Engineer: An arginine near the N-terminus of the Killer protein from Enterobacteriaceae touches both chains of an antibody Fv designed against it. These are the sequences.

Target: MIMNFRHKGLRDLFLLGKTSGVIPTQVKRLRHRLAVIDAACCLADIDMPGYRLHPLSGDRDGIWAISVSGNWRITFEFVNGDAYILDYEDYH

Starting Fv: VH: QVQLVQSGAEVKKPGASVKVSCKAFGYTFIIFLMHWVRQAPGQGLEWVGWINPHNGRTNYAQKFQGRVTMTRDTSISTAYMELSRLRSDDTAVYYCAREKDGDLAFDIWGQGTMVTVSS VL: DIQMTQSPSSVSASVGDRVTIACRASESSRYGVNWYQQRPGKAPQLLIYASSNLQSGVPSRFSGSGSGTDFTLTINSLQPEDFATYYCQQGRVTHFTFGGGTKLEIK

A model of the two together, with the target as the first chain:
Amino acid sequence: MIMNFRHKGLRDLFLLGKTSGVIPTQVKRLRHRLAVIDAACCLADIDMPGYRLHPLSGDRDGIWAISVSGNWRITFEFVNGDAYILDYEDYH
Amino acid sequence: QVQLVQSGAEVKKPGASVKVSCKAFGYTFIIFLMHWVRQAPGQGLEWVGWINPHNGRTNYAQKFQGRVTMTRDTSISTAYMELSRLRSDDTAVYYCAREKDGDLAFDIWGQGTMVTVSS
Amino acid sequence: DIQMTQSPSSVSASVGDRVTIACRASESSRYGVNWYQQRPGKAPQLLIYASSNLQSGVPSRFSGSGSGTDFTLTINSLQPEDFATYYCQQGRVTHFTFGGGTKLEIK
Repeated sequence: MIMNFRHKGLRDLFLLGKTSGVIPTQVKRLRHRLAVIDAACCLADIDMPGYRLHPLSGDRDGIWAISVSGNWRITFEFVNGDAYILDYEDYH
Repeated sequence: QVQLVQSGAEVKKPGASVKVSCKAFGYTFIIFLMHWVRQAPGQGLEWVGWINPHNGRTNYAQKFQGRVTMTRDTSISTAYMELSRLRSDDTAVYYCAREKDGDLAFDIWGQGTMVTVSS
Repeated sequence: DIQMTQSPSSVSASVGDRVTIACRASESSRYGVNWYQQRPGKAPQLLIYASSNLQSGVPSRFSGSGSGTDFTLTINSLQPEDFATYYCQQGRVTHFTFGGGTKLEIK
């Protein structure tokens, strides 16, 4: 299950259904990816086609990322079946 | 105004239980984790645990596993902490505190609830 | 478990002095540390979050710095209202730890 967020737009989208804090053309993809992360019991459940699930490295070791659109990623920690500190990033 | 308002002081005997309430005002209750932190007289701060008000999931410090239960009622924006099998070293002020936006910091604190455990 | 060690445990200083309080984590802190002020008989108040960010409404004489395992809180030009106990805190999403506190006494 998703426990908390760094990105306020993702938080409001997931918890309140508000779209004003995210890119409008990405809303459908974000909702689907958030639902998959929330339902996941293990990382393999998030390893969906097109998500390109991968760990980050260096200063960000222990953080996972999935693709949303273009260079945009959802990042999170995954501990004991729960997802933490969800963020939404443009990799450039 | 954003604030957390806690229930009044409690005096308990060893072996009893106490349930402290924390009502949230001025913000959407379900979007932030709620923490409980205690402070014995003249001592430092001790983290007790957190509850996710959206889904009811909890996480407790190891020291309190099996004795603490955290719950919430979203219809009245209220969190609860119940501590059972009380002993004299549970005498403390108990705070609720809101977690800030994934910074793992506590930006809003309740006024505290004194729980005194004495024979 | 993460341990947070604060030093000094107490300090006496005069109004107008610069005071520095140290906090050391037993493990690296990806999310930094947070600093709180607690005045006698009051609830703690957040001063600094994520090591260096000043909380809204906190005077600019407070600042935080550090990375990895070593962090500091600095009070420039100490004021009479700064007489309090200061705590650092680290979170690991499922576990949270406070330092032991530093009591600041004003001469």

Analyst: That is target R6. All structures here are model-generated, and the binding effects are predicted from them rather than measured. HC and LC mark the binder's heavy and light chains, numbered sequentially instead of by an antibody scheme. Each variant is built on the incumbent, the best design so far, and compared with it.

Engineer: Does LC Y31F make the Fv bind the target better?

Analyst: No, it is predicted to bind far worse. This CDR-L1 tyrosine lies against target R6, E77 and I85 and hydrogen-bonds to E77. With phenylalanine, no reliable binding arrangement emerges. Only the hydroxyl is removed, which suggests that its bond to the carboxylate matters.

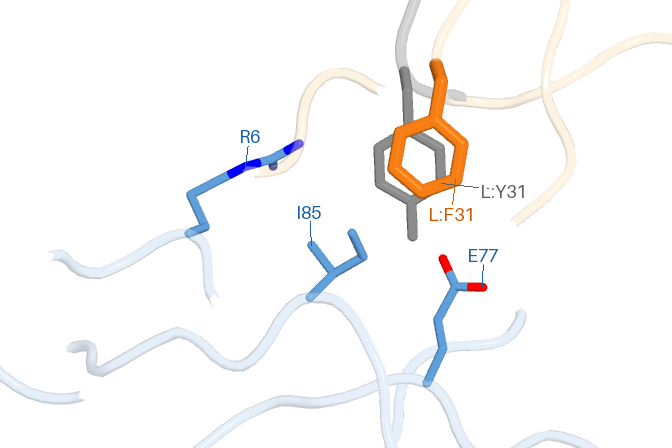
LC Y31F, with the old side chain in gray, the new one in orange, and target R6, E77 and I85 in blue. Dashes in these pictures mark polar contacts in a single prediction; only those that persist from model to model count as bonds in the text.

Engineer: Would HC N52H be preferred over the incumbent?

Analyst: No, the predictions favor the incumbent by a wide margin. The asparagine, in CDR-H2, rests against target M3, while the histidine variant cannot be placed with confidence. A ring may be too bulky this close to the target's N-terminal segment.

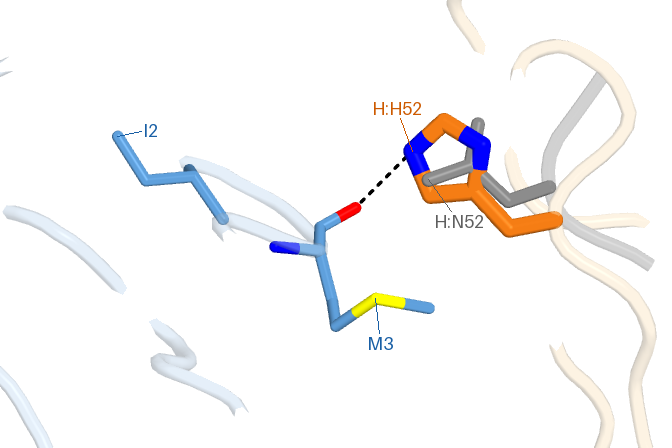
HC N52H beside target I2 and M3.

Engineer: If HC L104I goes in, is the complex more or less stable?

Analyst: More stable, as modelled, so it joins the incumbent. The CDR-H3 leucine packs against target I85, whereas isoleucine only grazes it, and HC D101 loses its salt bridge to target K8. These contact changes don't explain the gain.

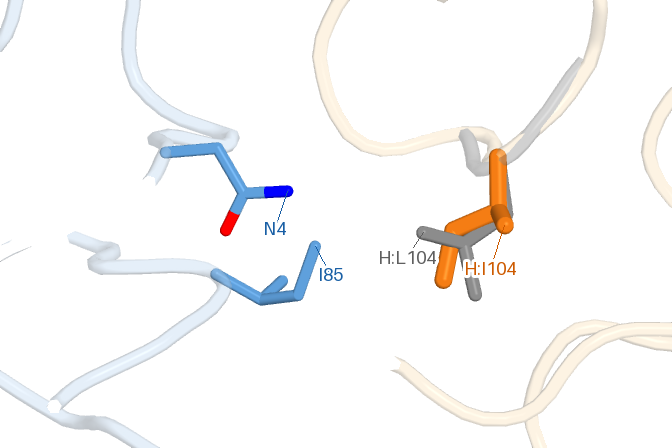
HC L104I with target N4 and I85.

Engineer: Summarise the binding consequence of LC Y31F on this new background.

Analyst: Greatly reduced predicted binding, again. Here the tyrosine hydrogen-bonds to target E77 and touches E77 and I85, and phenylalanine leaves the docking uncertain. The hydroxyl appears important with either residue at HC 104.

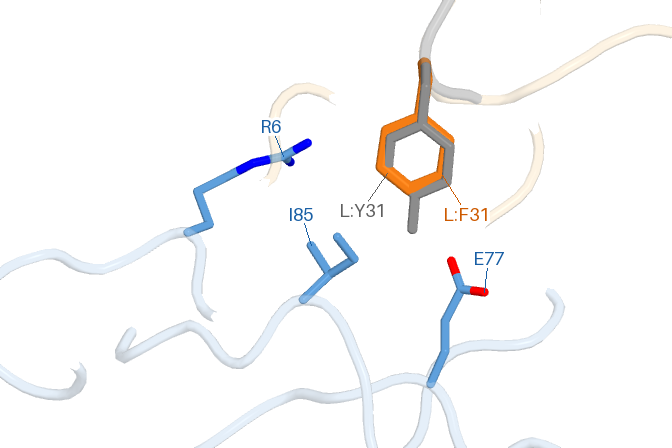
LC Y31F near target R6, E77 and I85.

Engineer: HC I31W: keep or toss?

Analyst: Toss, since computed binding worsens sharply. This CDR-H1 isoleucine sits against R11, L15 and L16 on a target helix. Tryptophan yields no trustworthy pose. It is hydrophobic too, but its broad, rigid ring probably doesn't fit the space.

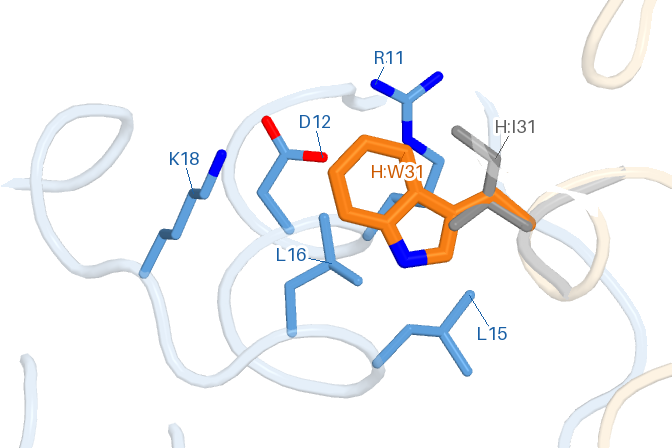
HC I31W laid onto the earlier design's pose, with target R11, D12, L15, L16 and K18.

Engineer: Should HC G102Q be considered a gain-of-binding variant?

Analyst: No, a large loss is predicted. The CDR-H3 glycine makes a main-chain hydrogen bond with the backbone of target F5, and its backbone also bonds to target R6. With glutamine, the complex has no dependable geometry. A side chain may prevent that close approach or disfavor the loop shape it requires.

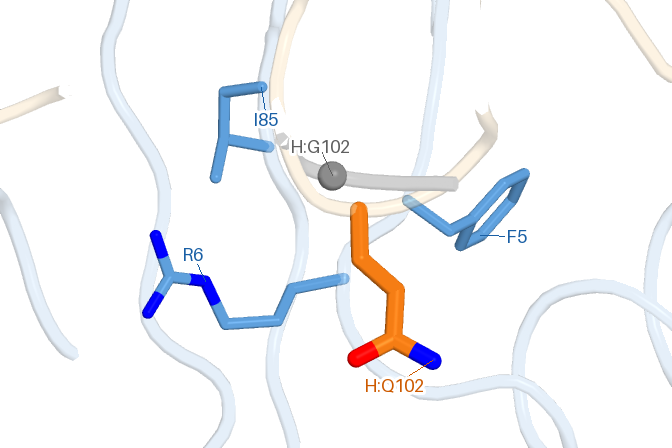
HC G102Q with target F5, R6 and I85.

Engineer: Does HC R57V improve binding?

Analyst: No, expected binding falls steeply. The CDR-H2 arginine lies along target M1 and M3 and forms a salt bridge with target D82. The valine variant has no well-defined placement. Short and uncharged, valine presumably supplies neither the reach to the methionines nor a partner for the aspartate.

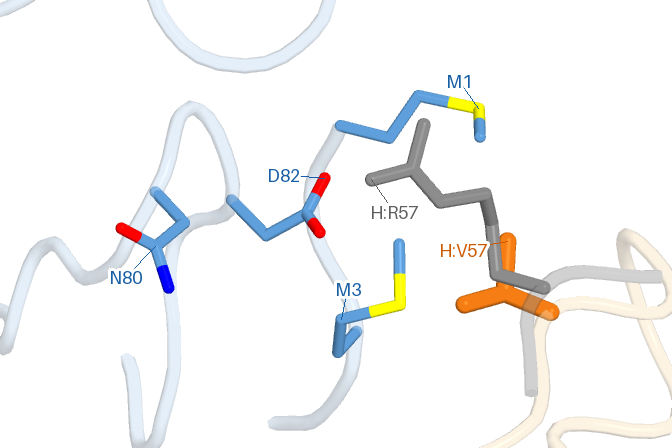
HC R57V among target M1, M3, N80 and D82.

Engineer: Would HC G102W be preferred for engaging the target?

Analyst: No, the incumbent is predicted to bind far better. Glycine's backbone bonds to target F5 and R6 give way to an unresolved interface. A polar and an aromatic replacement fare alike, which points to limited room or backbone geometry, though small side chains are untested.

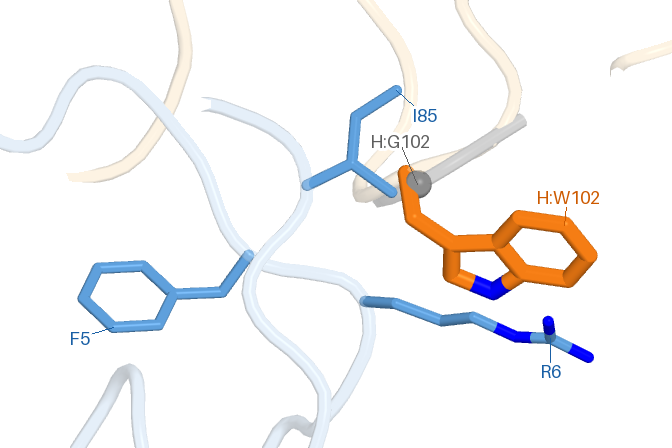
HC G102W beside target F5, R6 and I85.

Engineer: With HC E99N, would the complex be more or less stable?

Analyst: Less stable, by prediction. The CDR-H3 glutamate hydrogen-bonds to target N4, which asparagine hardly reaches. LC V93 also loses its contact with target I85. Asparagine can form hydrogen bonds, so its shorter length is a plausible cause, although the charge is removed as well.

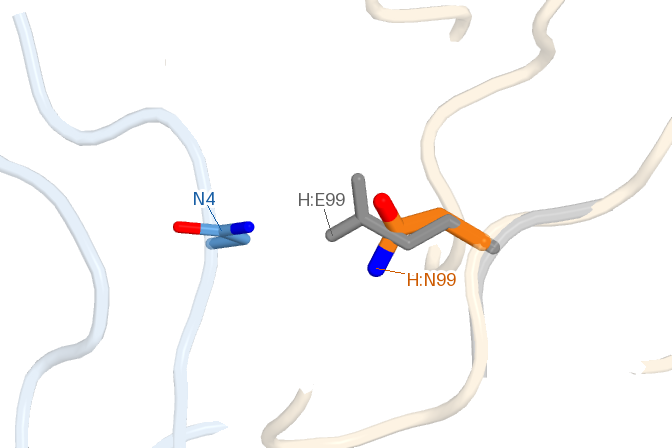
HC E99N and target N4.

Engineer: Sum up what HC N52I does to binding.

Analyst: Modelled binding is much reduced. Asparagine contacts target M3, but isoleucine gives no convincing bound arrangement, even though a hydrophobic residue might seem a good neighbor for methionine. Together with the histidine result, this suggests the position needs a compact polar side chain.

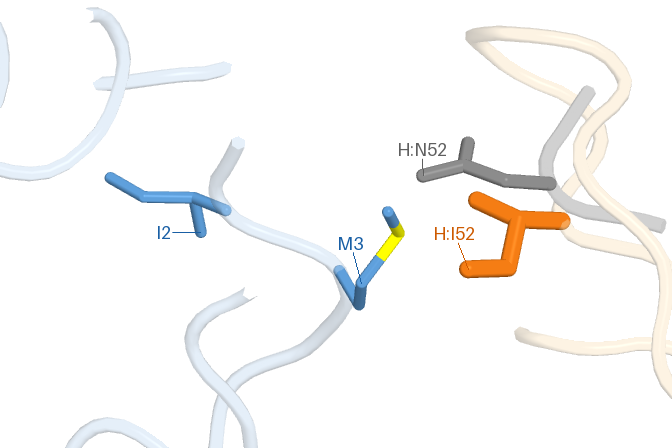
HC N52I next to target I2 and M3.

Engineer: Keep or toss HC H54W, binding-wise?

Analyst: Toss; the prediction is far worse. The CDR-H2 histidine touches target L15, and tryptophan retains that contact while adding target F14. The contacts don't account for the loss, and covering more hydrophobic surface evidently guarantees nothing.

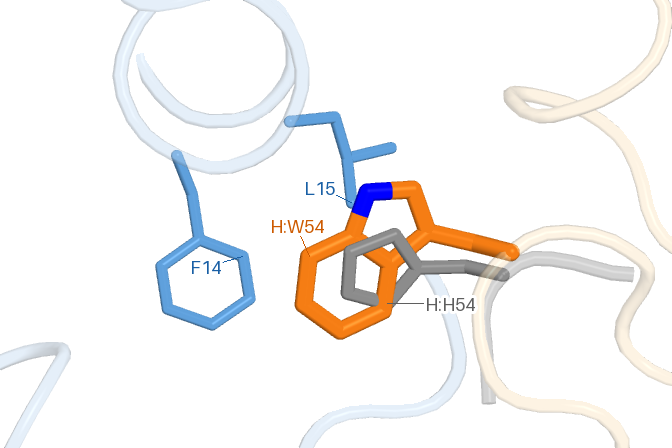
HC H54W with target F14 and L15.

Engineer: Does HC I31L count as a gain of binding?

Analyst: No, it is predicted to be about neutral, so isoleucine stays. Leucine meets the same target residues, R11, L15 and L16, while LC V93 loses contact with target I85. The helix seems to accept either aliphatic shape at this size.

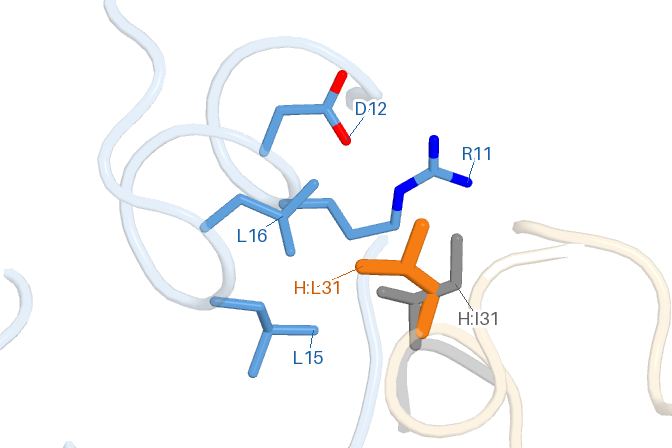
HC I31L near target R11, D12, L15 and L16.

Engineer: Does HC D101S make the Fv bind better?

Analyst: No, computed binding stays about the same, and the incumbent stands. The CDR-H3 aspartate leans on target K8 and forms a salt bridge with target R11. Serine instead hydrogen-bonds to the backbone of target F5. Either the new bond compensates, or the salt bridge contributes little overall.

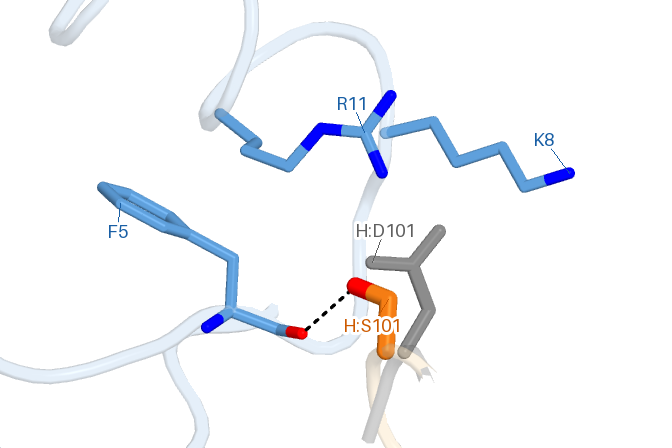
HC D101S with target F5, K8 and R11.

Engineer: Would HC D101T be preferred over the incumbent?

Analyst: Yes, it is predicted to bind better, and it is carried forward with HC L104I. Threonine preserves the packing against target K8 and replaces the salt bridge to target R11 with a hydrogen bond. A neutral side chain generally costs less to strip of water than a carboxylate. Serine shares that advantage but lacks these contacts, so threonine's extra methyl may make the difference.

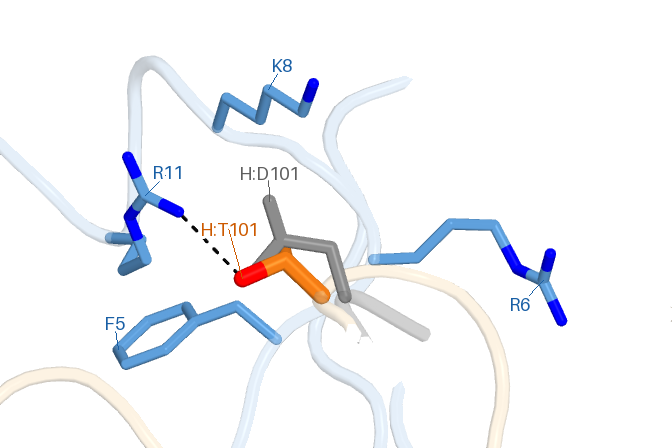
HC D101T among target F5, R6, K8 and R11.

Engineer: If HC I31E goes in, does the complex become more or less stable?

Analyst: Far less stable, according to the prediction. Isoleucine covers target R11, L15 and L16, whereas glutamate leaves the Fv without a credible pose. Pairing with the arginine might look attractive, but a charge beside the leucines is probably costly.

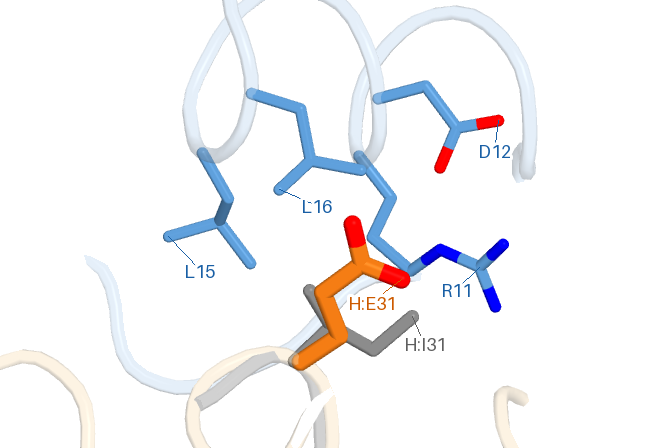
HC I31E laid onto the earlier design's pose, with target R11, D12, L15 and L16.

Engineer: What is the binding consequence of LC R30H?

Analyst: Reduced binding, as modelled. The CDR-L1 arginine hydrogen-bonds to the backbone of target D61, touches target I63 and forms a salt bridge with target E77. Histidine keeps the D61 bond and I63 contact, adds a bond to the backbone of target D59, and packs against target R60 and D61. The salt bridge is gone, however, and the added loop contacts apparently don't make up for it.

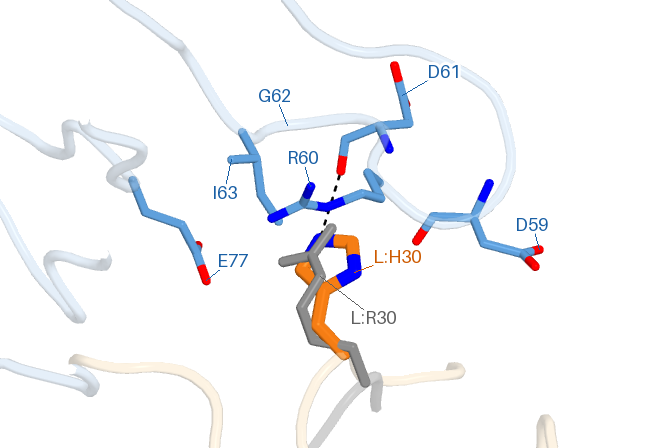
LC R30H with target D59, R60, D61, G62, I63 and E77.

Engineer: HC L33N: keep or toss?

Analyst: Keep; predicted binding improves. The CDR-H1 leucine rests against target N4, while asparagine hydrogen-bonds to the backbone of target M3. Further hydrogen bonds appear in CDR-H2: HC N52 to the backbone of target M3, HC N55 to the backbone of target I2, and HC N59 to target Y84. The small amide may let the heavy chain settle against the target's N-terminal segment, so the benefit could come from this whole network.

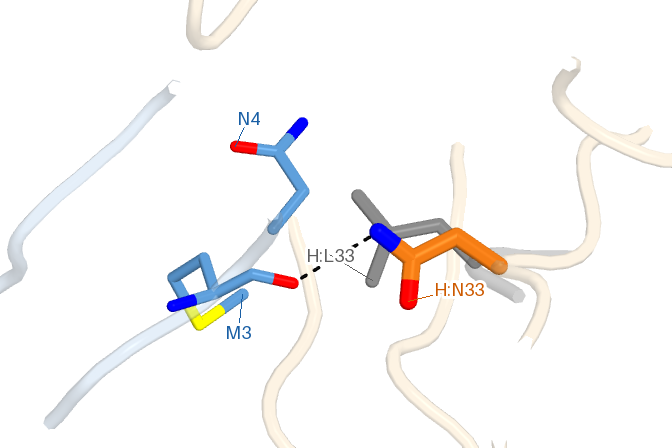
HC L33N beside target M3 and N4.

Engineer: Which design is best overall?

Analyst: The one carrying HC L33N/D101T/L104I, with the light chain unchanged. It is predicted to bind far better than the starting Fv, and its interface is modelled with confidence.

Final Fv: VH: QVQLVQSGAEVKKPGASVKVSCKAFGYTFIIFNMHWVRQAPGQGLEWVGWINPHNGRTNYAQKFQGRVTMTRDTSISTAYMELSRLRSDDTAVYYCAREKTGDIAFDIWGQGTMVTVSS VL: DIQMTQSPSSVSASVGDRVTIACRASESSRYGVNWYQQRPGKAPQLLIYASSNLQSGVPSRFSGSGSGTDFTLTINSLQPEDFATYYCQQGRVTHFTFGGGTKLEIK

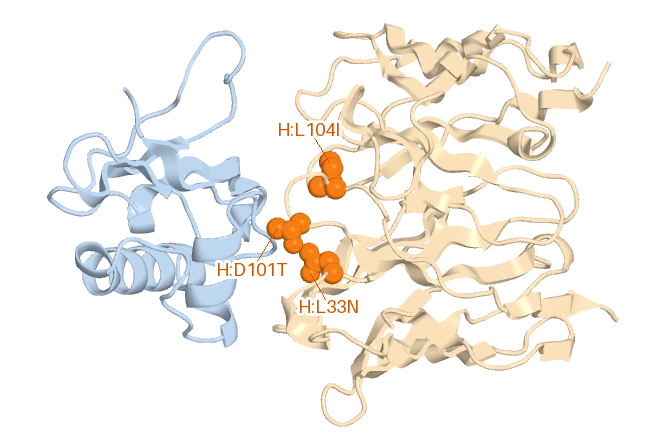
The whole final complex, with the target in pale blue, the binder in pale orange and the side chains of HC L33N/D101T/L104I as orange spheres.

Engineer: What does this target want from a binder?

Analyst: Along its N-terminal segment, the predictions favor close hydrogen bonding to the backbone. That means asparagines at HC 33, 52 and 55 for target I2 and M3, and glycine at HC 102 for target F5 and R6. HC E99 supplies the reach to target N4.

On the helix, they favor a medium aliphatic residue, isoleucine or leucine, at HC 31, histidine over tryptophan at HC 54, and threonine at HC 101. Isoleucine is preferred to leucine at HC 104, for reasons the contacts leave open.

The acidic strand residues are best matched by HC R57 for target D82, and by LC R30 and the hydroxyl of LC Y31 for target E77. HC D103 pairs with target R6, and HC W50, LC V93 and LC T94 surround target Y84, though no variant tests those positions.

The predictions argue against adding bulk at HC 31, 52, 54 or 102, placing a branched hydrophobic residue at HC 52, shortening HC E99 to asparagine, putting a carboxylate beside target L15 and L16, or depriving target E77 and D82 of their partners.